A helical minibinder against a haloacid dehalogenase

The starting design was a 67-residue minibinder, two helices joined by a loop, lying across a mostly helical face of the haloacid dehalogenase from a Flammeovirgaceae bacterium.

Target sequence: MQDKREIGLLFDMDGVIIDNHIYHYKAWQEMAKSYDLDLKADDYKNYINGRTIGEVVRFLQKGASEEEVKKIALEKETRYRKLYKPYLTPTKGLLSFLNQVHEYNIPMCIGTSSSKENVSFTINGLGIGHYFNSILDDRSVKKGKPHPEIYEKCAQSIGLTNQQCIVFEDTLSGIEAGKAAGSKVVALATSHQRSSLNADLVINDFSSINIQTLFDLF

Starting binder sequence: MTREERERRIAELQAELWEIYRQFMSSPDSEDPDASPEERQARSDEHDRYWEEMDALFDERERLRNA

Predicted structure:
């Protein structure tokens, strides 16, 4: 590797920066119990996972008003953060990888569907904010994944085209968003088995990737 | 149990828990309209087994961390 082309890295947060799906599943399970519902495996797969917060809340409490949806969402996110806080740690190999990228002067952005509060919890809790040139959250876009807007704005924020960027994602809708933006996509097998992921590269964690890997995608 | 043994066991439980979660999430849909009623039930039963195993692994990891 001897090419110093300008590239940029665009990271999802959940399932990429942190491997946190288990804590969201437990948080929903606890929330359901507080509404006298014993959440079953099929309820989670069919009516919770991959759904909007409003859809899930109305599964738990039919007819919930927008104010009730906001209240229940806040309660769930508070439970999630409490459950996860003692285990908050980056995905394996992430810190070493971020250091390498930083040393190469490659700009980095986070583009997440998560709230500002969850971003603050994660980024401040891990002490990694200084690596990222910008961080875009759920309030940064009008249209969520699989729409490419968040990754389009990420690339703009670091002064690059999406064709110069690599998106790191773990979800099918996030991979679609990265592809629709025109970027290369590296998928992490944190929420799905590798065979379910259609990306330019699939990795289990960041210990198997380095600077040469990034340039080889182009 | 020594500190090192507890930490190793916690890491093993965590790795197993994450693998079971991925298997659960990637398993065939119990509401697949192309599957027979018997196959849909078998898939649902398997999802319940994953769910129970995840709960057990999570609880044991919490027990060891709080010990």

The binder's first helix set W18 against target D19, Y21 against target I22 and Y44, and R22 along the target's T190–H192 loop. Binder F24, M25 and the connecting loop met the target's A41–N49 stretch. The second helix ran back past target D42, Y25 and K26 to Y87. All structures and binding outcomes here were computational predictions, and none was measured.

1. The first variant combined D34S, R61M and R65Q. Binder D34 had no steady partner, R61 hydrogen-bonded to target Y23 and lay against Y87, and R65 touched target P86 and hydrogen-bonded to Y87. The set was predicted to be affinity-neutral, so the starting design remained the template, the best design so far. M61 and Q65 still rested on target Y87, while binder Q14 picked up a bond to target Y23, perhaps offsetting the lost arginine bonds.

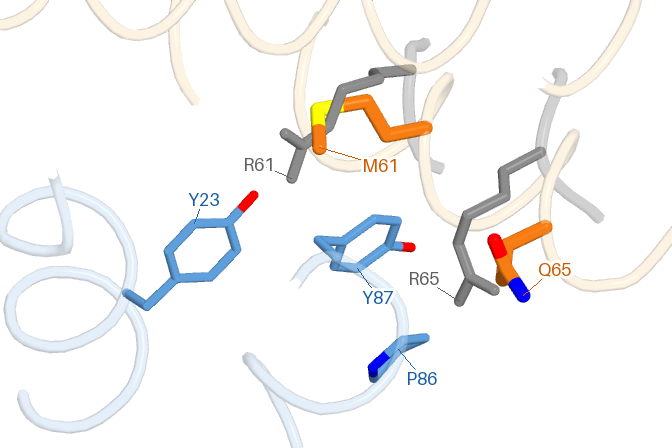
R61M and R65Q are shown with old side chains in gray, new ones in orange, and target Y23, P86 and Y87 in blue. Only one of the repeated predictions is pictured each time, with dashes for its possible hydrogen bonds; the text counts only contacts that most of the models share.

2. R22L and F24Y replaced the arginine along target T190–H192 and the phenylalanine against target A41, Y44 and K45. With both in place, the binder was predicted to fall far below the template. Y24 kept those neighbours and bonded to the target's A41 backbone, but L22 only grazed the loop, and binder W18 lost its bonds to target D19. Leucine may have been too short, though neither replacement was isolated.

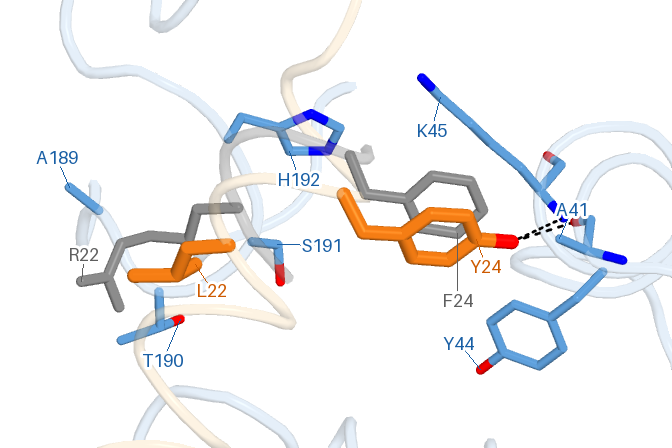
F24Y and R22L are shown with target A41, Y44, K45 and T190–H192.

3. E19P and D48K changed residues that only brushed target Q193 and A41, respectively. The pair appeared detrimental to modelled binding. K48 stayed marginal and P19 had no steady contact, while binder W18 lost its hydrogen bonds to target D19. Proline lacks the amide hydrogen a helix needs, so it may have disturbed the first helix.

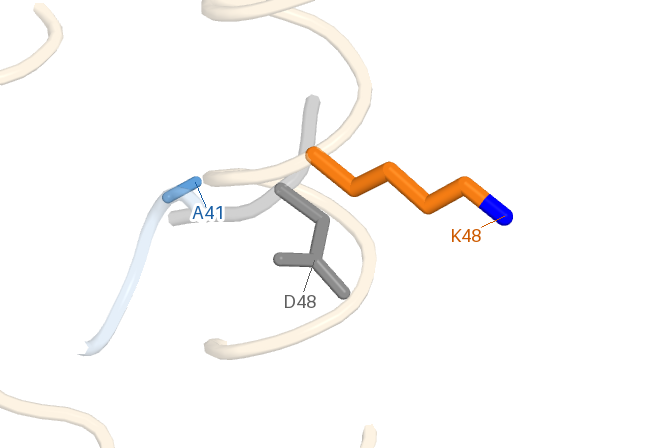
D48K is shown beside target A41.

4. F24E and S26Y replaced the ring against target A41, Y44 and K45 and the serine bonded to the target's Q193 backbone. The prediction was strongly affinity-reducing. Y26 still engaged target Q193, but E24 scarcely reached target A41, and binder Y21 lost its bond to target Y44. A carboxylate was probably a poor substitute for a ring on this largely nonpolar patch.

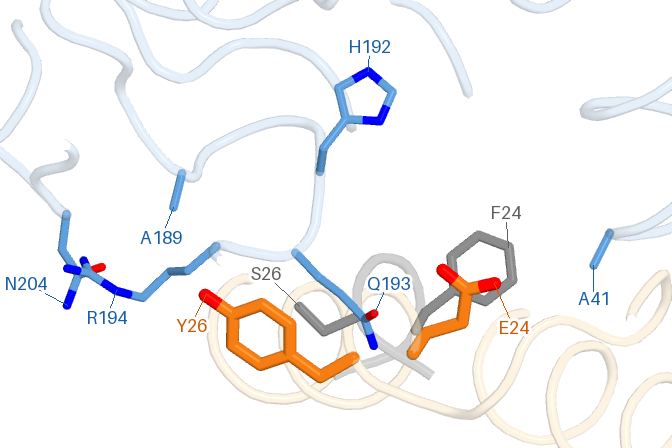
F24E and S26Y are shown with target A41, H192 and Q193, the old binder laid onto the new pose.

5. W18K, E31F and W51V came together. Binder W18 had covered target D19, I22 and Y23, E31 had hydrogen-bonded to target N46 and Y47, and W51 had spanned target Y25, Q29, L39–A41 and Y44. With these replacements, the binder was expected to underperform the template badly. No reliable pose emerged, so contacts could not explain the loss or assign it to one replacement.

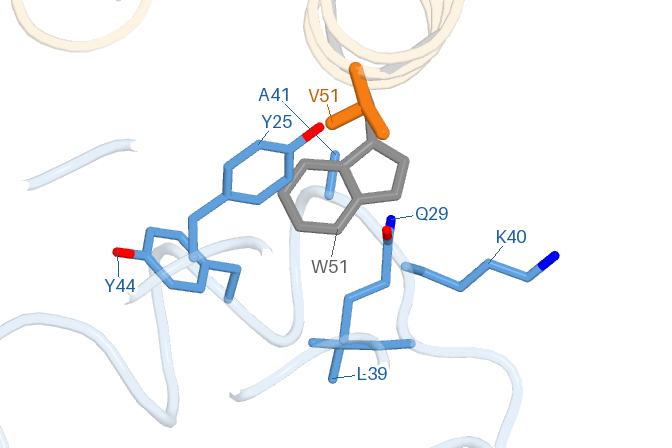
W51V is shown with target Y25, Q29, L39–A41 and Y44, the variant laid onto the earlier design's pose.

6. S27A and E31D altered the binder's loop, where S27 bonded through its backbone to target K45 and E31 reached target N46 and Y47. They appeared inconsequential for predicted binding. A27 kept the backbone bond, while the shorter D31 just brushed target N46, suggesting that the glutamate's hydrogen bonds were dispensable.

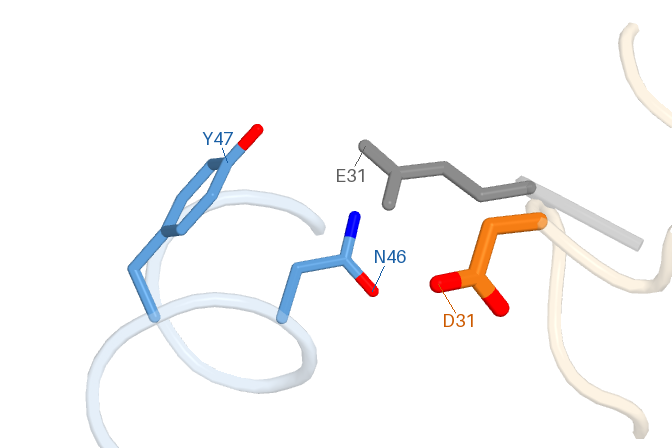
E31D is shown with target N46 and Y47.

7. H47G and D55H changed the second helix. Binder H47 had bonded to target D42 and leaned on K45, while D55 had hydrogen-bonded to target Y25 and Q29 and formed a salt bridge with K26. The pair was computed to be sharply affinity-reducing. G47 hardly met the target, and H55 merely rested on target Q29. Both gave up polar contacts, and glycine may also have loosened the helix.

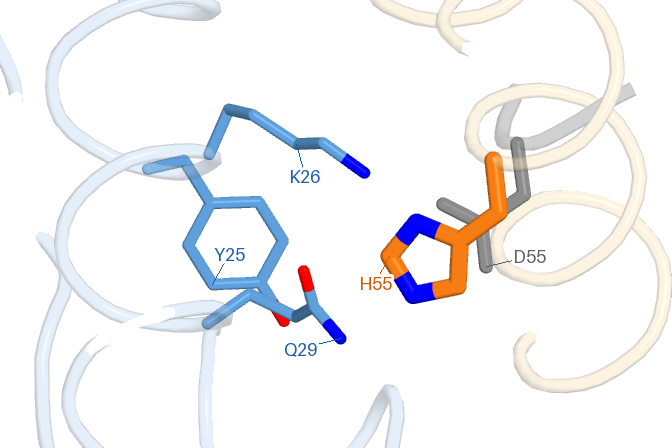
D55H is shown with target Y25, K26 and Q29.

8. D55E and R65K preserved charge at positions facing target Y25, K26 and Q29, and target P86 and Y87, respectively. With them in place, the binder underperformed the template in the prediction. E55 bonded only to target Q29, and K65 touched target Y87 without a hydrogen bond and left P86. Side-chain shape seemed to matter beyond charge, though either replacement could have been responsible.

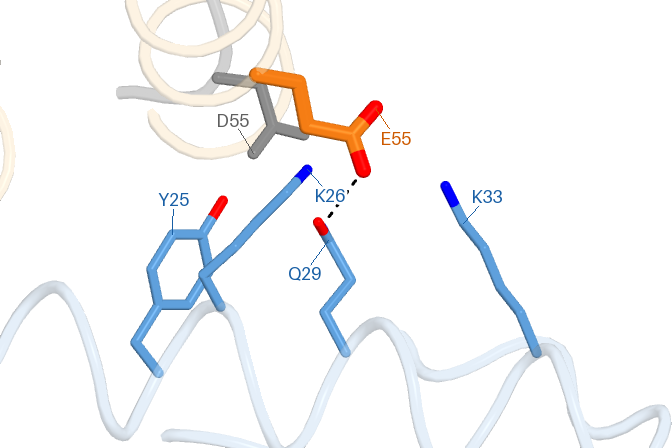
D55E is shown with target Y25, K26, Q29 and K33.

9. W18K and E31L replaced the tryptophan hydrogen-bonded to target D19 and the glutamate bonded to target N46 and Y47. The pair appeared beneficial to predicted binding and became the template. K18 lay against target D19 and L31 against N46, while binder Q14 gained a bond to target Y23 and binder F58 reached target L83. Lysine plausibly suited its acidic neighbour, but the credit could not be divided. Evidently W18K alone did not account for variant 5.

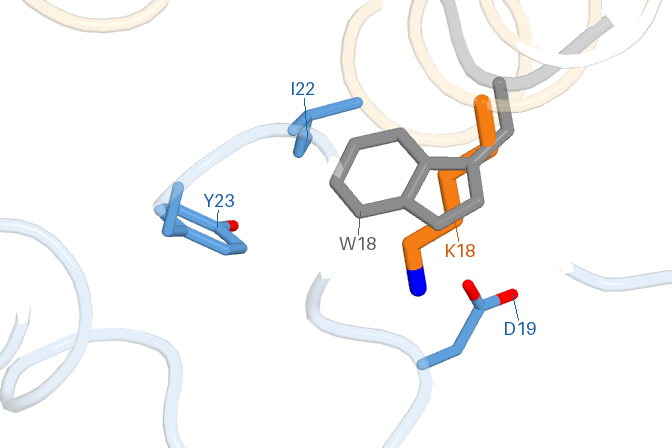
W18K is shown with target D19, I22 and Y23.

10. K18L and R61H replaced the lysine beside target D19 and the arginine against target Y23 and Y87. They were predicted to be affinity-reducing. L18 touched target D19 and I22, and H61 kept both tyrosines, but binder R22 and S26 lost contacts with target H192 and Q193. Those losses, or the removal of positive charge beside target D19, may have been the cost.

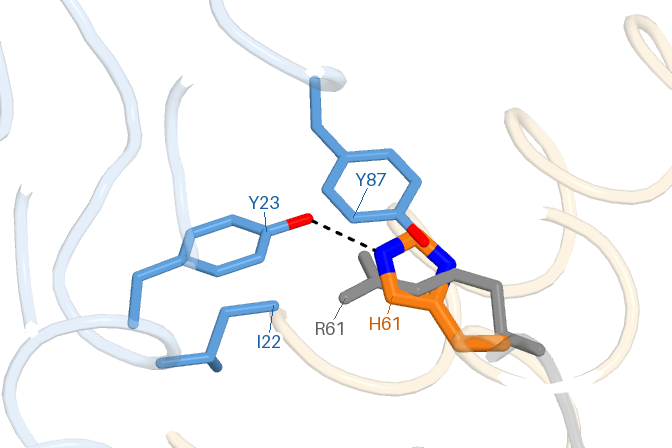
R61H is shown with target I22, Y23 and Y87.

11. L17M and F24Q changed the leucine on target I22 and the ring on target A41, Y44 and K45. With both in place, the modelled binder fell well behind the template. M17 stayed on target I22, but Q24 made only a backbone bond to target K45, and binder Y21 came away from target Y44. As in variant 4, lost aromatic packing was the likelier cause.

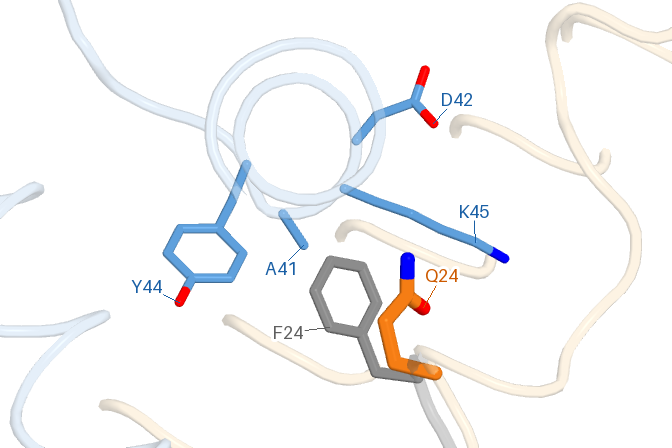
F24Q is shown with target A41, D42, Y44 and K45.

12. Q14E, S30A and R61M came next. Binder Q14 and R61 had both hydrogen-bonded to target Y23, with R61 also on target Y87, while S30 had bonded to target D42. The combination appeared to benefit computed binding and became the template, retaining K18 and L31. E14 kept the bond to target Y23, A30 only skimmed target D42, and M61 and binder I10 settled against target Y87. A charged acceptor for one tyrosine and nonpolar cover for the other may have helped, but no replacement was isolated, and R61M had earlier belonged to a neutral set.

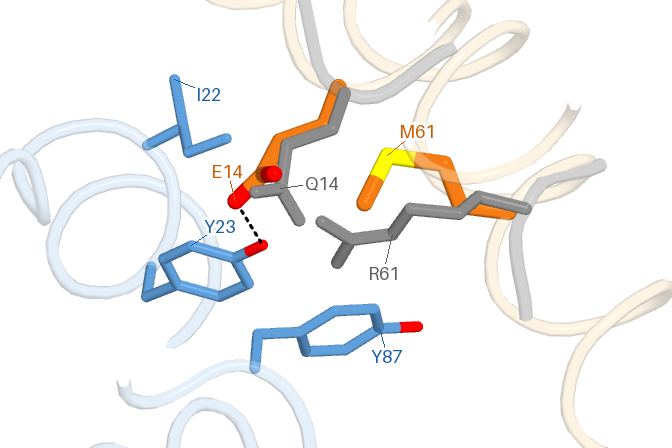
Q14E and R61M are shown with target I22, Y23 and Y87.

13. F24W and D55S replaced the ring now against target A41 and K45 and the aspartate engaging target Y25, K26 and Q29. The prediction was affinity-neutral, and the template stood. W24 also reached target Y25 and Y44, while binder Y21 lost its hold on target Y44. S55 hydrogen-bonded to target Y25 and Q29 without the salt bridge. Gains and losses may have cancelled.

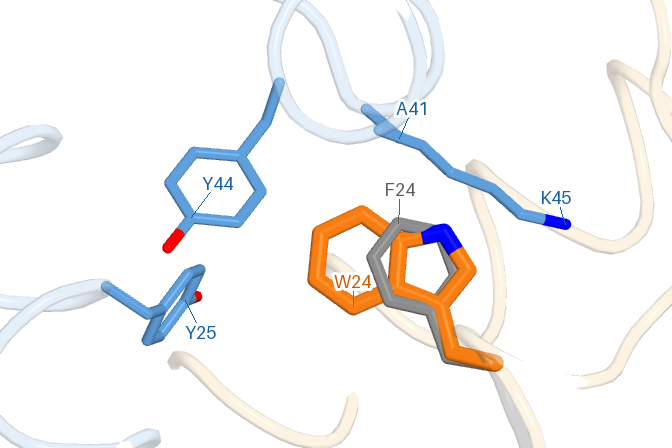
F24W is shown with target Y25, A41, Y44 and K45.

14. L17A, W51T and R65Q shortened side chains that had rested, respectively, on target I22, on target Y25, L39–A41 and Y44, and on target P86 and Y87. With all three in place, the binder was predicted to match the template. A17 scarcely met target I22, T51 kept target Y25 and A41, and Q65 kept target P86 and Y87. The contacts did not explain why so much packing could be spared.

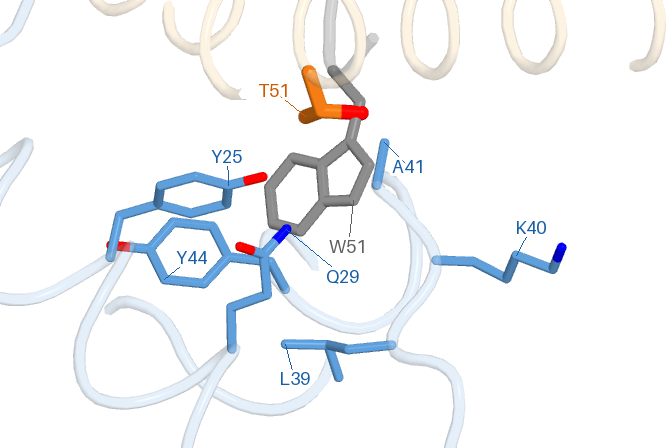
W51T is shown with target Y25, Q29, L39–A41 and Y44.

15. F24Q and R65H replaced the ring on target A41 and K45 and the arginine on target P86 and Y87. They appeared detrimental to predicted binding. Q24 retained only its backbone bond to target K45, H65 touched only target P86, and binder Y21 again left target Y44. This fitted a preference for a ring at position 24, although H65 may have contributed.

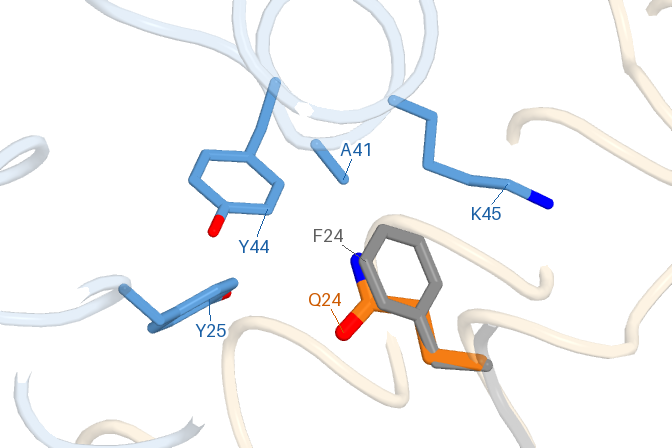
F24Q is shown with target Y25, A41, Y44 and K45.

16. K18E, R22Q and R65T replaced basic residues. In this template, K18 formed a salt bridge with target D19, R22 lay along target T190–H192, and R65 met target P86 and Y87. The set was computed to be strongly affinity-reducing. E18 put negative charge beside target D19, Q22 held only the target's T190 backbone, and T65 still reached both its partners. Repulsion and reduced loop coverage were the likely costs.

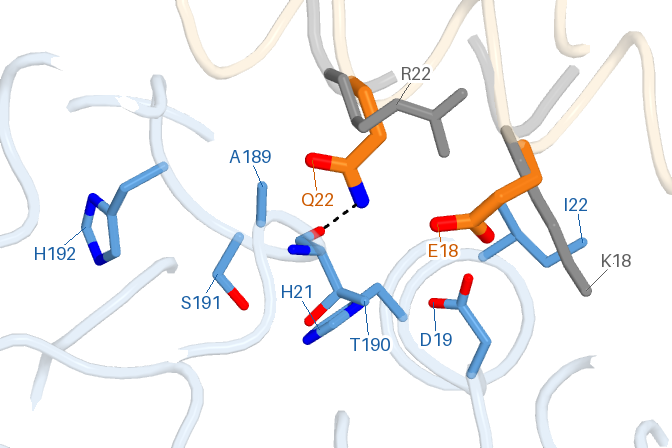
K18E and R22Q are shown with target D19, I22 and T190–H192.

17. F24W, W51T and D55S changed the phenylalanine on target A41 and K45, the tryptophan across target Y25, L39–A41 and Y44, and the aspartate at target Y25, K26 and Q29. With these in place, the binder was expected to perform about as well as the template. W24 and T51 both touched target Y25 and A41, while S55 had no lasting contact. Compared with variant 13, adding W51T made little difference, suggesting that position 51 did not need its bulk.

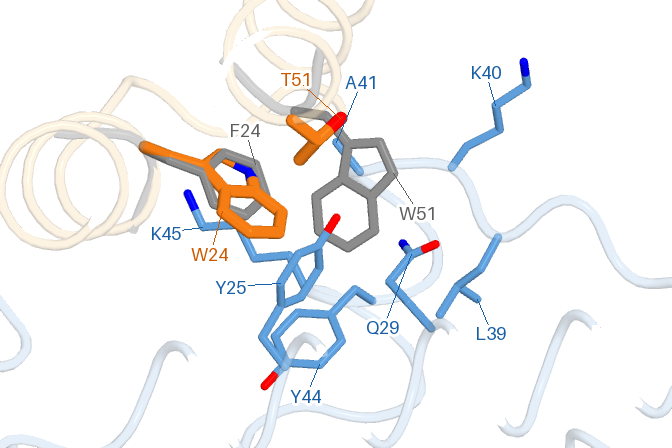
F24W and W51T are shown with target Y25, L39–A41, Y44 and K45.

18. Q23S and S26T altered the end of the first helix, where Q23 brushed target Q193 and S26 bonded to target S196 and the Q193 backbone. They appeared inconsequential for modelled binding and were not kept. S23 gained a hydrogen bond to target Q193, while T26 held that residue's backbone but lost target S196, plausibly an even trade.

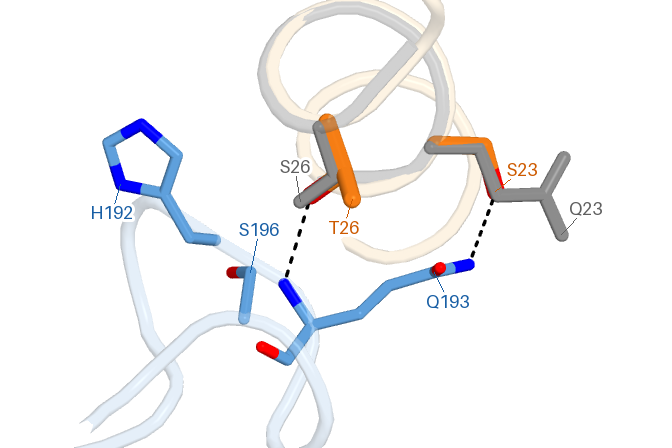
Q23S and S26T are shown with target H192, Q193 and S196.

The best design was variant 12, carrying Q14E, W18K, S30A, E31L and R61M. It was predicted to bind far better than the start, with a confidently modelled interface.

Final binder sequence: MTREERERRIAELEAELKEIYRQFMSSPDALDPDASPEERQARSDEHDRYWEEMDALFDEMERLRNA

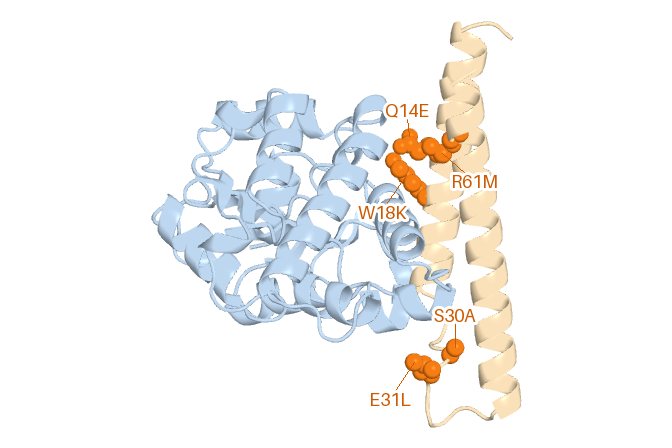
The final complex is shown with the target pale blue, the binder pale orange, and side chains that differ from the start as orange spheres.

Because replacements always came in groups, the preferences at single positions remained inferences. On the binder's first helix, the predictions favored lysine at 18 beside target D19, a long arginine at 22 along target T190–H192, and an aromatic ring at 24 against target A41 and K45. They also favored the combination of a hydrogen-bond acceptor at 14 for target Y23, leucine at 31 against target N46, and methionine at 61 on target Y87. Binder Y21, M25 and F58 supplied much of the packing but were never varied, and H47 seemed worth keeping for target D42.

Binder position 51 tolerated threonine, 55 serine and 65 glutamine. The predictions went against variants with glutamate or leucine at 18, a shorter side chain at 22, glutamate or glutamine at 24, histidine or glutamate at 55, or a helix-disrupting proline at 19 or glycine at 47.